Student: The target is a HIT domain-containing protein from Alphaproteobacteria.

Target sequence: MAEFSLHSELAANCVPVATWSLSELLLCNDANYPWLVLVPAQPGLRDFHDLPPDDMVSVGREISRASQALVELFAPDKVNVAALGNVVPQLHIHVVARFTRDLAWPSPVWGFAPPKAYASDVLDARIADLRLAFG

Starting binder: SDEEELEEMLEEALRLVEIQVELAEEGRDDPELREEFEELFDEVRRIFYAMIARDPRYRNVYLAVIRFLAKLRRR

This is the structural model for those sequences.
């Protein structure tokens, strides 16, 4: 049986925040947006339909939990939720806080502009705040 | 004491609110005032994290402050 491992591109471009019951929770290293990534920690998952039915329910709860943390911390105008996978085929779900004045609005964030890396102290603070918001 | 420390932090949080309101009125291109906000916020955050580590009930107070400041930013 294959073991789960995080795809190298996700590991390179994101920072770990938490391990939840189904997913690894990451923060995308782009300071332009509060941008979380959920990676269900099972081997061989590519798309949502690969999830067993009980895990489909669990991922929905985890998406909601991530969304609520973003709402509490950042008061966004919208939360965007997407699973793309054209470059990184391992199943991962983006949960992104959006503002009417953010860099990309009203466009999707994917491919809009080069990412802006967090300064290390800003990154640490955001991770700590996220962990507090999760409860 | 924890009560004295909390009182001090709430006073500093009120200063953050005052600065955030001023930034909204004076425009977002006052870099000195924005720097003052960030420095004060870093201090408030550090002390709240220490208080939460000792008593997790302070978590809800901190999150209420964060939520309120986020709403004042006006998007």

Tutor: Every structure and outcome here is predicted by a model, and none is measured.

Student: What happens if we change the binder's tyrosine 49 to histidine?

Tutor: Computed binding goes down. On helix 2, Tyr49 rests against the target's Ala128 and Leu132 and hydrogen bonds to its Asp129. The smaller histidine keeps the bond but loses the packing. That may be the cost here, even though the binder's Arg74 gains polar contacts. The starting design remains the current lead.

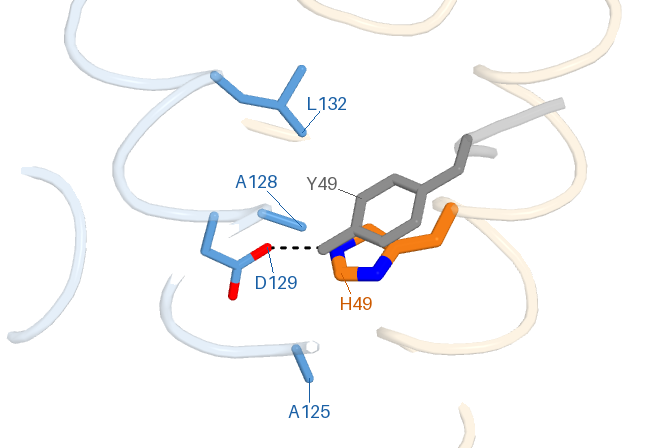
Tyrosine 49 to histidine near Ala128, Asp129 and Leu132, with the old side chain gray, the new one orange and target residues blue. The close-ups each come from a single predicted structure, whose polar contacts are dashed; some don't hold up in repeat predictions, and the text doesn't count them.

Student: How about arginine 45 to glutamine, leucine 63 to methionine and isoleucine 66 to leucine?

Tutor: Computed binding drops sharply, and the mutant has no reliable placement. Arg45 on helix 2 forms a salt bridge with the target's Asp129. On helix 3, Leu63 nestles against the target's Glu72, Leu132 and Ala133, and Ile66 against its Leu73. Either the lost charge or the reshaped nonpolar surface could be responsible.

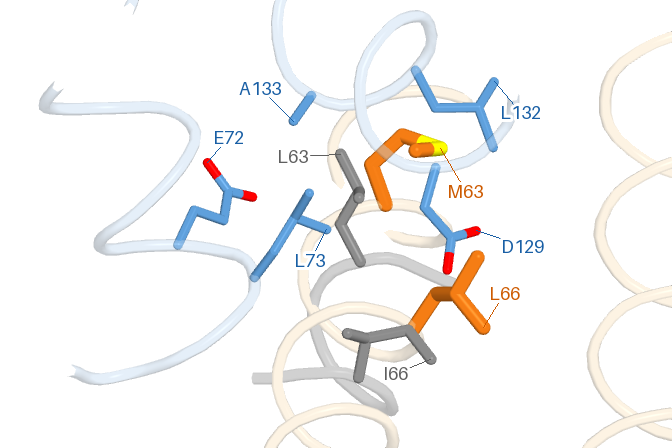
Leucine 63 to methionine and isoleucine 66 to leucine, overlaid on the earlier pose near the target's Glu72, Leu73 and Leu132.

Student: And arginine 67 to histidine?

Tutor: Computed binding goes up, making this the current lead. Arg67, on helix 3, forms a salt bridge with the target's Glu72. Histidine instead hydrogen bonds to the backbone of Val71 and Glu72 and lies against Glu72 and Ala75. A compact polar ring seems to fit this helix end better than a long, flexible charged chain.

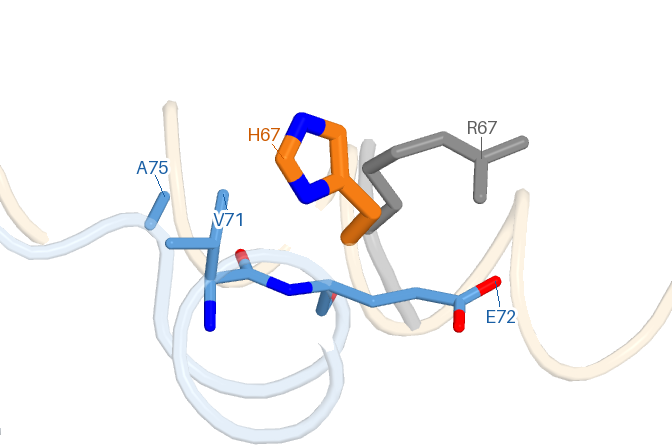
Arginine 67 to histidine beside the target's Val71, Glu72 and Ala75.

Student: What about arginine 59 to histidine with arginine 74 to isoleucine?

Tutor: There is a large fall in computed binding, and the pose becomes uncertain. Both sit on helix 3. Arg59 hydrogen bonds to the backbone of the target's Leu132 and Ala133, which shorter histidine may not reach. Arg74 has a backbone hydrogen bond to the target's Arg101. The effects can't be separated.

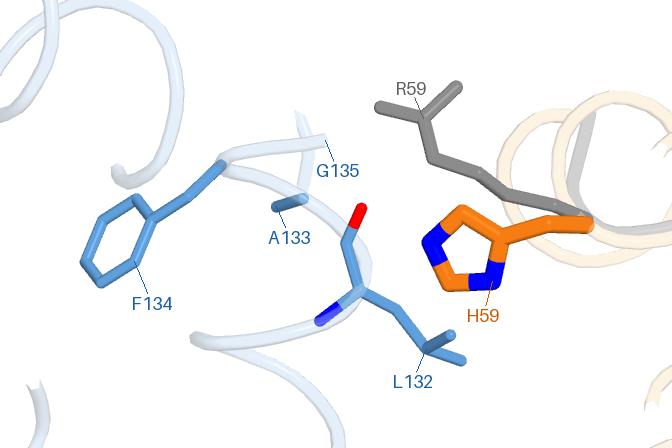
Arginine 59 to histidine, overlaid on the earlier pose near the target's Leu132 and Ala133.

Student: Suppose we change tyrosine 49 to tryptophan, arginine 59 to serine and histidine 67 to tyrosine.

Tutor: Computed binding goes far down, with no dependable pose. All three original residues hydrogen bond to the target's backbone in the current lead. Serine is much shorter than arginine, and the larger rings may crowd their sites.

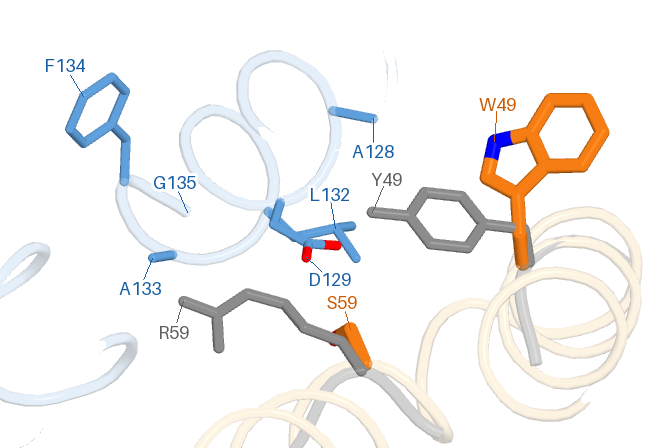
Tyrosine 49 to tryptophan and arginine 59 to serine, overlaid on the earlier pose near the target's Asp129, Leu132 and Ala133.

Student: And alanine 53 to aspartate, tyrosine 62 to phenylalanine and histidine 67 back to arginine?

Tutor: Again computed binding falls steeply, and the model can't settle on a placement. Ala53 on helix 2 has no lasting target contact. Tyr62 on helix 3 lies against the target's Asp129 and Leu132, and phenylalanine lacks its hydroxyl for bonding to Asp129. That may compound the return to the less favored arginine.

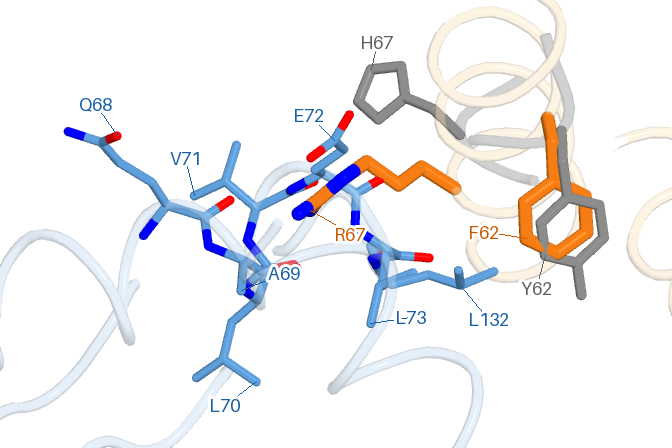
Histidine 67 to arginine and tyrosine 62 to phenylalanine, overlaid on the earlier pose near the target's Val71, Glu72 and Leu132.

Student: What do arginine 45 to tyrosine and arginine 74 to glutamine do?

Tutor: They lower computed binding greatly and leave the pose in doubt. In the current lead, Arg45 leans on the target's Ala125 and Arg74 bonds to its Arg101. Losing two positive charges near an acidic surface might matter, but neither substitution is isolated.

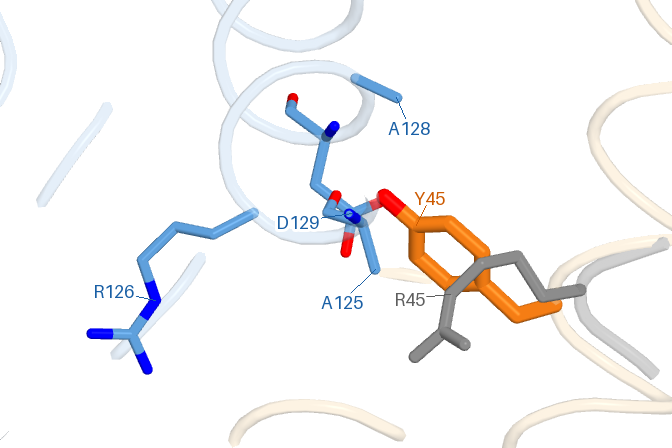
Arginine 45 to tyrosine, overlaid on the earlier pose near the target's Ala125 and Asp129.

Student: How about tyrosine 49 to histidine with arginine 75 to glutamine?

Tutor: Computed binding rises, and this mutant becomes the current lead. His49 bonds to the target's Asp129 but gives up tyrosine's packing and backbone bonds. Position 75, at the binder's tip, only grazes the target's Arg101 before and after. Glutamine might ease charge repulsion there, but His67 is also new since histidine 49 was tried alone, so the cause is unclear.

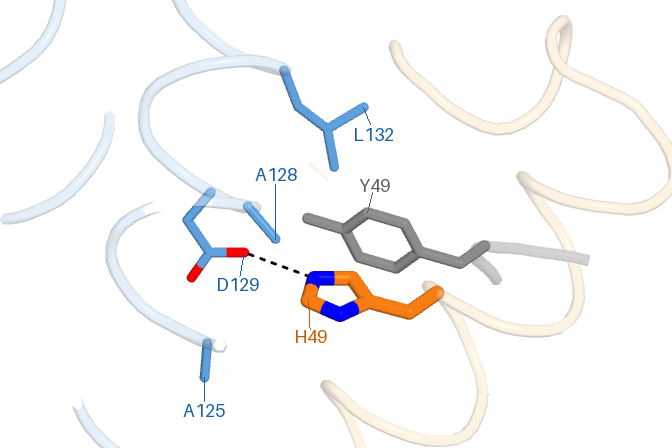
Tyrosine 49 to histidine beside the target's Ala128, Asp129 and Leu132.

Student: And histidine 49 to valine, arginine 59 to proline and alanine 70 to isoleucine?

Tutor: Computed binding plunges, and no trustworthy pose emerges. Valine can't keep the hydrogen bond to the target's Asp129. Proline can't replace arginine's bond to Leu132 and may distort helix 3. Further along that helix, Ala70 sits against the target's Phe74, where isoleucine may be too bulky.

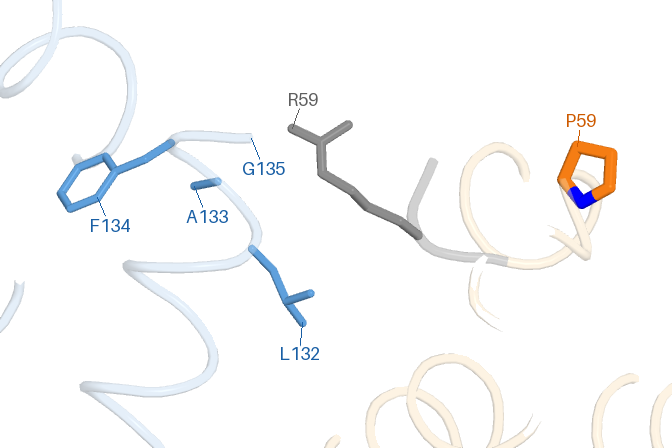
Arginine 59 to proline, overlaid on the earlier pose near the target's Leu132 and Ala133.

Student: What about arginine 45 to methionine, alanine 70 to leucine and arginine 74 to isoleucine?

Tutor: This mutant loses a great deal of computed binding and has no clear placement. In the current lead, Arg45 pairs with the target's Asp129, while Arg74 pairs with its Asp77, bonds to the Ala75 backbone and rests on Phe99. Nonpolar replacements can't form those salt bridges, and leucine may crowd the target's Phe74.

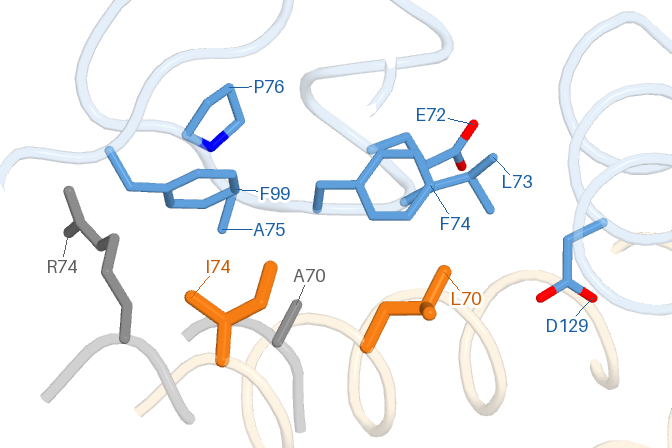
Arginine 74 to isoleucine and alanine 70 to leucine, overlaid on the earlier pose near the target's Phe74, Ala75 and Phe99.

Student: What does arginine 45 to glutamine do alone?

Tutor: It sends computed binding far down, with an unreliable pose. Neutral glutamine can't make the salt bridge to the target's Asp129, which suggests that the current lead, as it stands, relies on that pairing.

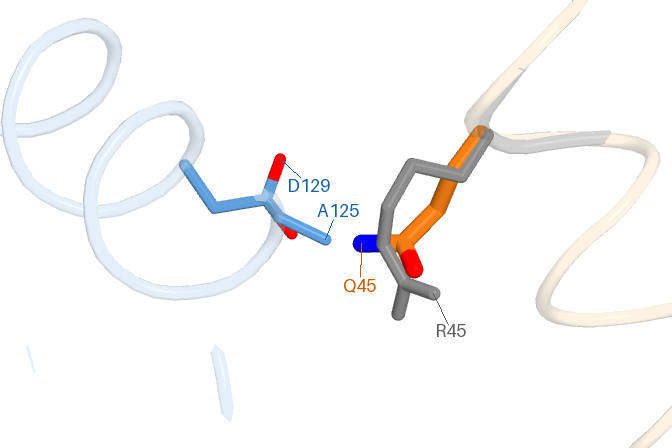
Arginine 45 to glutamine, overlaid on the earlier pose near the target's Ala125 and Asp129.

Student: And arginine 46 to lysine?

Tutor: Computed binding goes down. Neither residue holds a contact with the target from this spot on helix 2. The binder's Arg45 and His49 gain packing, while its Arg74 leaves the target's Phe99. These shifts offer no clear explanation.

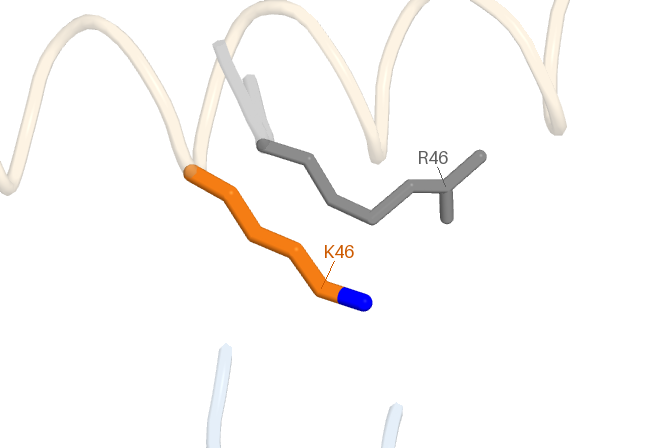
Arginine 46 to lysine, with no target residue close enough to draw.

Student: How about aspartate 29 to glutamate?

Tutor: That lowers computed binding too. Asp29, in a binder loop, just brushes the target's Arg101, and glutamate keeps the charge but loses that touch. With Arg45 and His49 again gaining packing, the contacts hardly account for the decline.

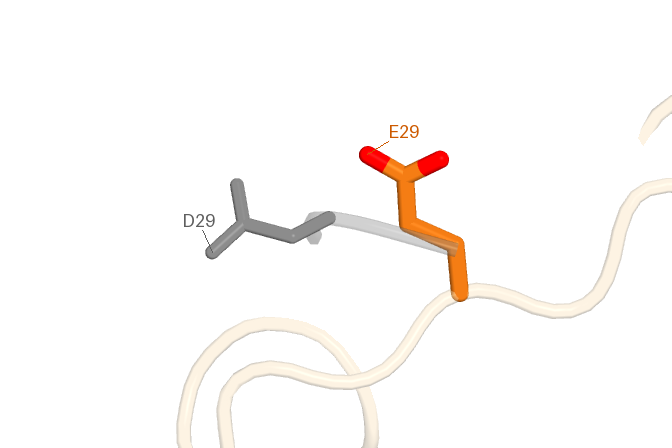
Aspartate 29 to glutamate, with the old binder overlaid on the new pose and no target residue close enough to draw.

Student: And arginine 57 to lysine?

Tutor: Down goes computed binding, although this helix 3 position has no regular target contact either way. The shifts elsewhere match those with lysine 46, so extra packing evidently doesn't guarantee a better prediction.

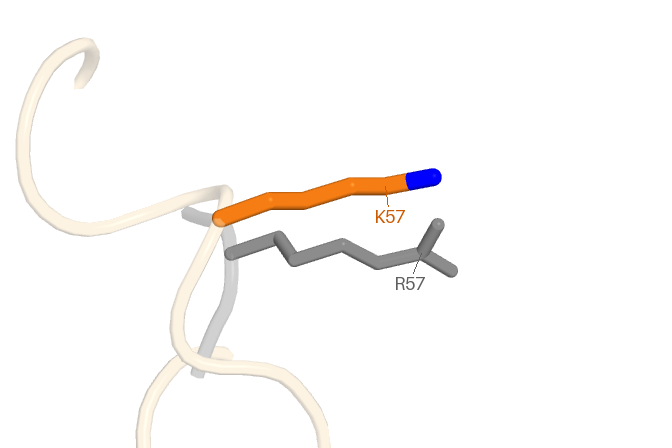
Arginine 57 to lysine, with no target residue close enough to draw.

Student: Suppose we change histidine 49 to tryptophan, asparagine 60 to aspartate and arginine 74 to asparagine.

Tutor: Computed binding drops heavily, and the placement is uncertain. Tryptophan may be too large to keep histidine's bond to the target's Asp129. Asn60 on helix 3 has no steady contact, but aspartate adds negative charge, while asparagine 74 gives up the salt bridge to the target's Asp77. No single culprit can be named.

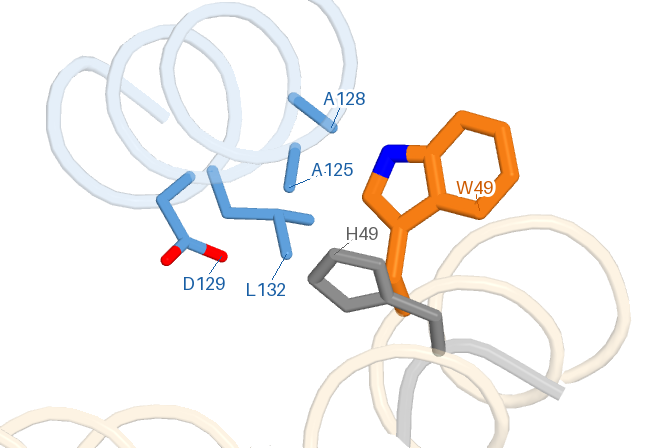
Histidine 49 to tryptophan, overlaid on the earlier pose near the target's Ala128, Asp129 and Leu132.

Student: What about arginine 45 to glutamine with methionine 51 to isoleucine?

Tutor: Computed binding holds about level, so the current lead stays. Gln45 hydrogen bonds to the target's Asp129 in place of the salt bridge. Position 51 on helix 2 has no steady target contact, yet isoleucine offsets the loss seen with glutamine alone, perhaps by adjusting the binder's own packing. The charge at 45 is therefore dispensable in this setting.

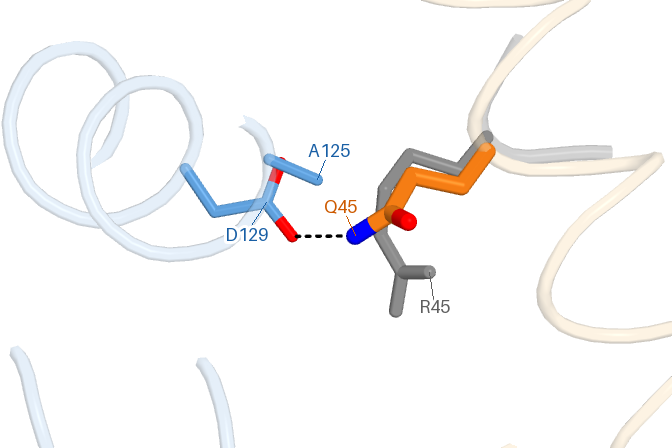
Arginine 45 to glutamine beside the target's Ala125 and Asp129.

Student: And arginine 59 to isoleucine, lysine 71 to glutamate and arginine 74 to lysine?

Tutor: The fall in computed binding is large, with no convincing pose. Isoleucine can't supply Arg59's hydrogen bond to the target's Leu132. Lys71 on helix 3 only skims the target's Ala75, but glutamate reverses its charge. Lysine 74 stays positive with less capacity for hydrogen bonding. Any of these could contribute.

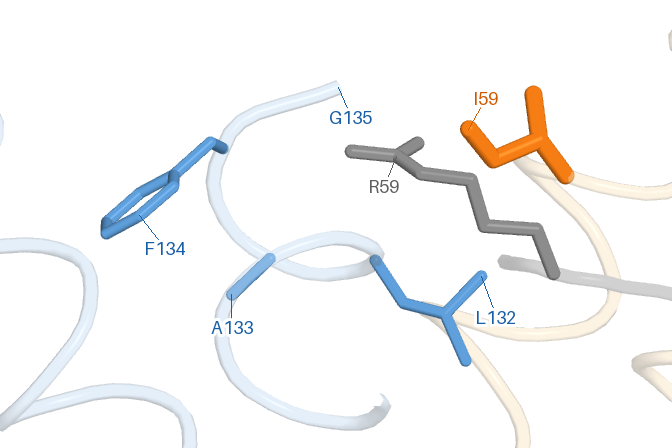
Arginine 59 to isoleucine, overlaid on the earlier pose near the target's Leu132 and Ala133.

Student: How about isoleucine 52 to leucine?

Tutor: Computed binding is essentially unchanged, and the current lead stays. Ile52 on helix 2 presses against the target's Leu132, which leucine hardly reaches. The binder's Leu63 picks up contact with Leu132, possibly compensating.

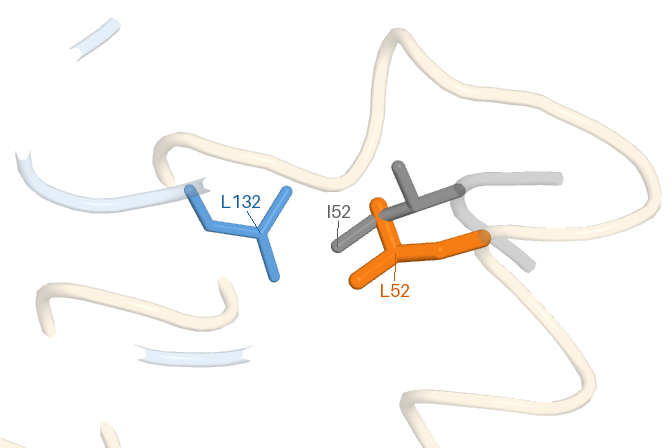
Isoleucine 52 to leucine beside the target's Leu132.

Student: What about glutamine 20 to alanine, valine 21 to alanine and arginine 74 to asparagine?

Tutor: Computed binding goes up, and this becomes the current lead. Positions 20 and 21 on helix 1 have no steady target contact before or after. Asn74 loses the salt bridge to the target's Asp77 but keeps the Ala75 backbone bond and Phe99 contact, and adds a bond to the backbone of the target's Phe74. The binder's Arg59 also regains its bond to Ala133. A short amide may suit this loop, but it also appeared in a mutant that fared badly, and the alanines may share the credit.

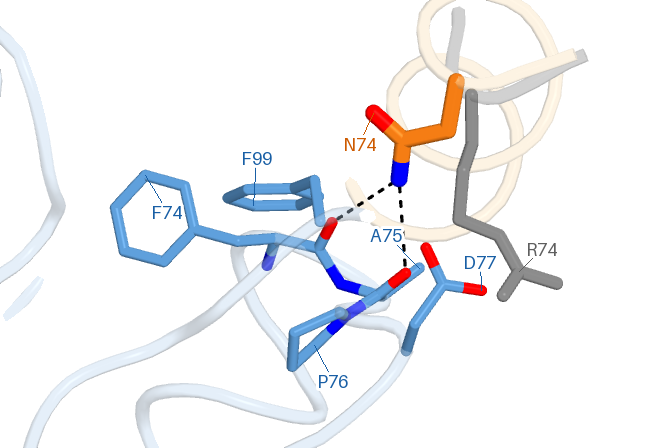
Arginine 74 to asparagine beside the target's Phe74, Ala75, Asp77 and Phe99.

Student: Which design is best overall?

Tutor: That last mutant, with computed binding far above the start and a confidently predicted interface. It carries Ala20, Ala21, His49, His67, Asn74 and Gln75.

Final binder: SDEEELEEMLEEALRLVEIAAELAEEGRDDPELREEFEELFDEVRRIFHAMIARDPRYRNVYLAVIHFLAKLRNQ

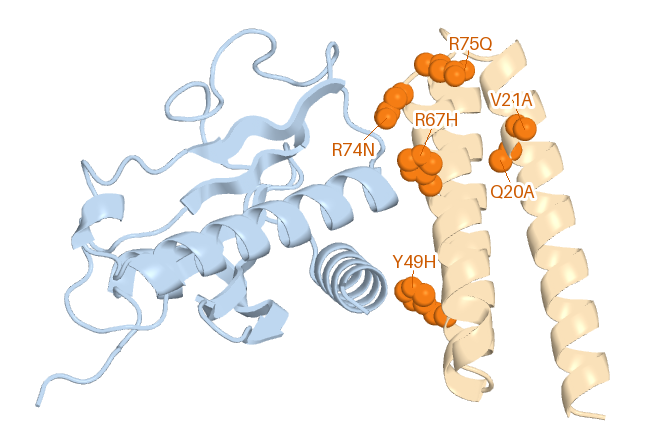
The final complex, with the target pale blue, the binder pale orange and side chains that differ from the start as orange spheres.

Student: So what does this target want from a binder?

Tutor: The predictions favor polar partners for its Asp129, supplied by the binder's Arg45, His49 and Tyr62. They favor nonpolar side chains at binder positions 52, 63 and 66, covering the target's Leu132, Ala133 and Leu73, and a small alanine at 70 against its Phe74. Exposed target backbone takes hydrogen bonds from Arg59, His67 and Asn74, with histidine 67 the only gain traced to a single substitution.

They disfavor glutamine at 45 unless isoleucine 51 accompanies it. Replacing Arg59, enlarging Ala70, or putting tryptophan at 49 or isoleucine at 74 always comes with large predicted losses, though only in combinations, so these are cautions. Even conservative swaps away from the interface can lower computed binding.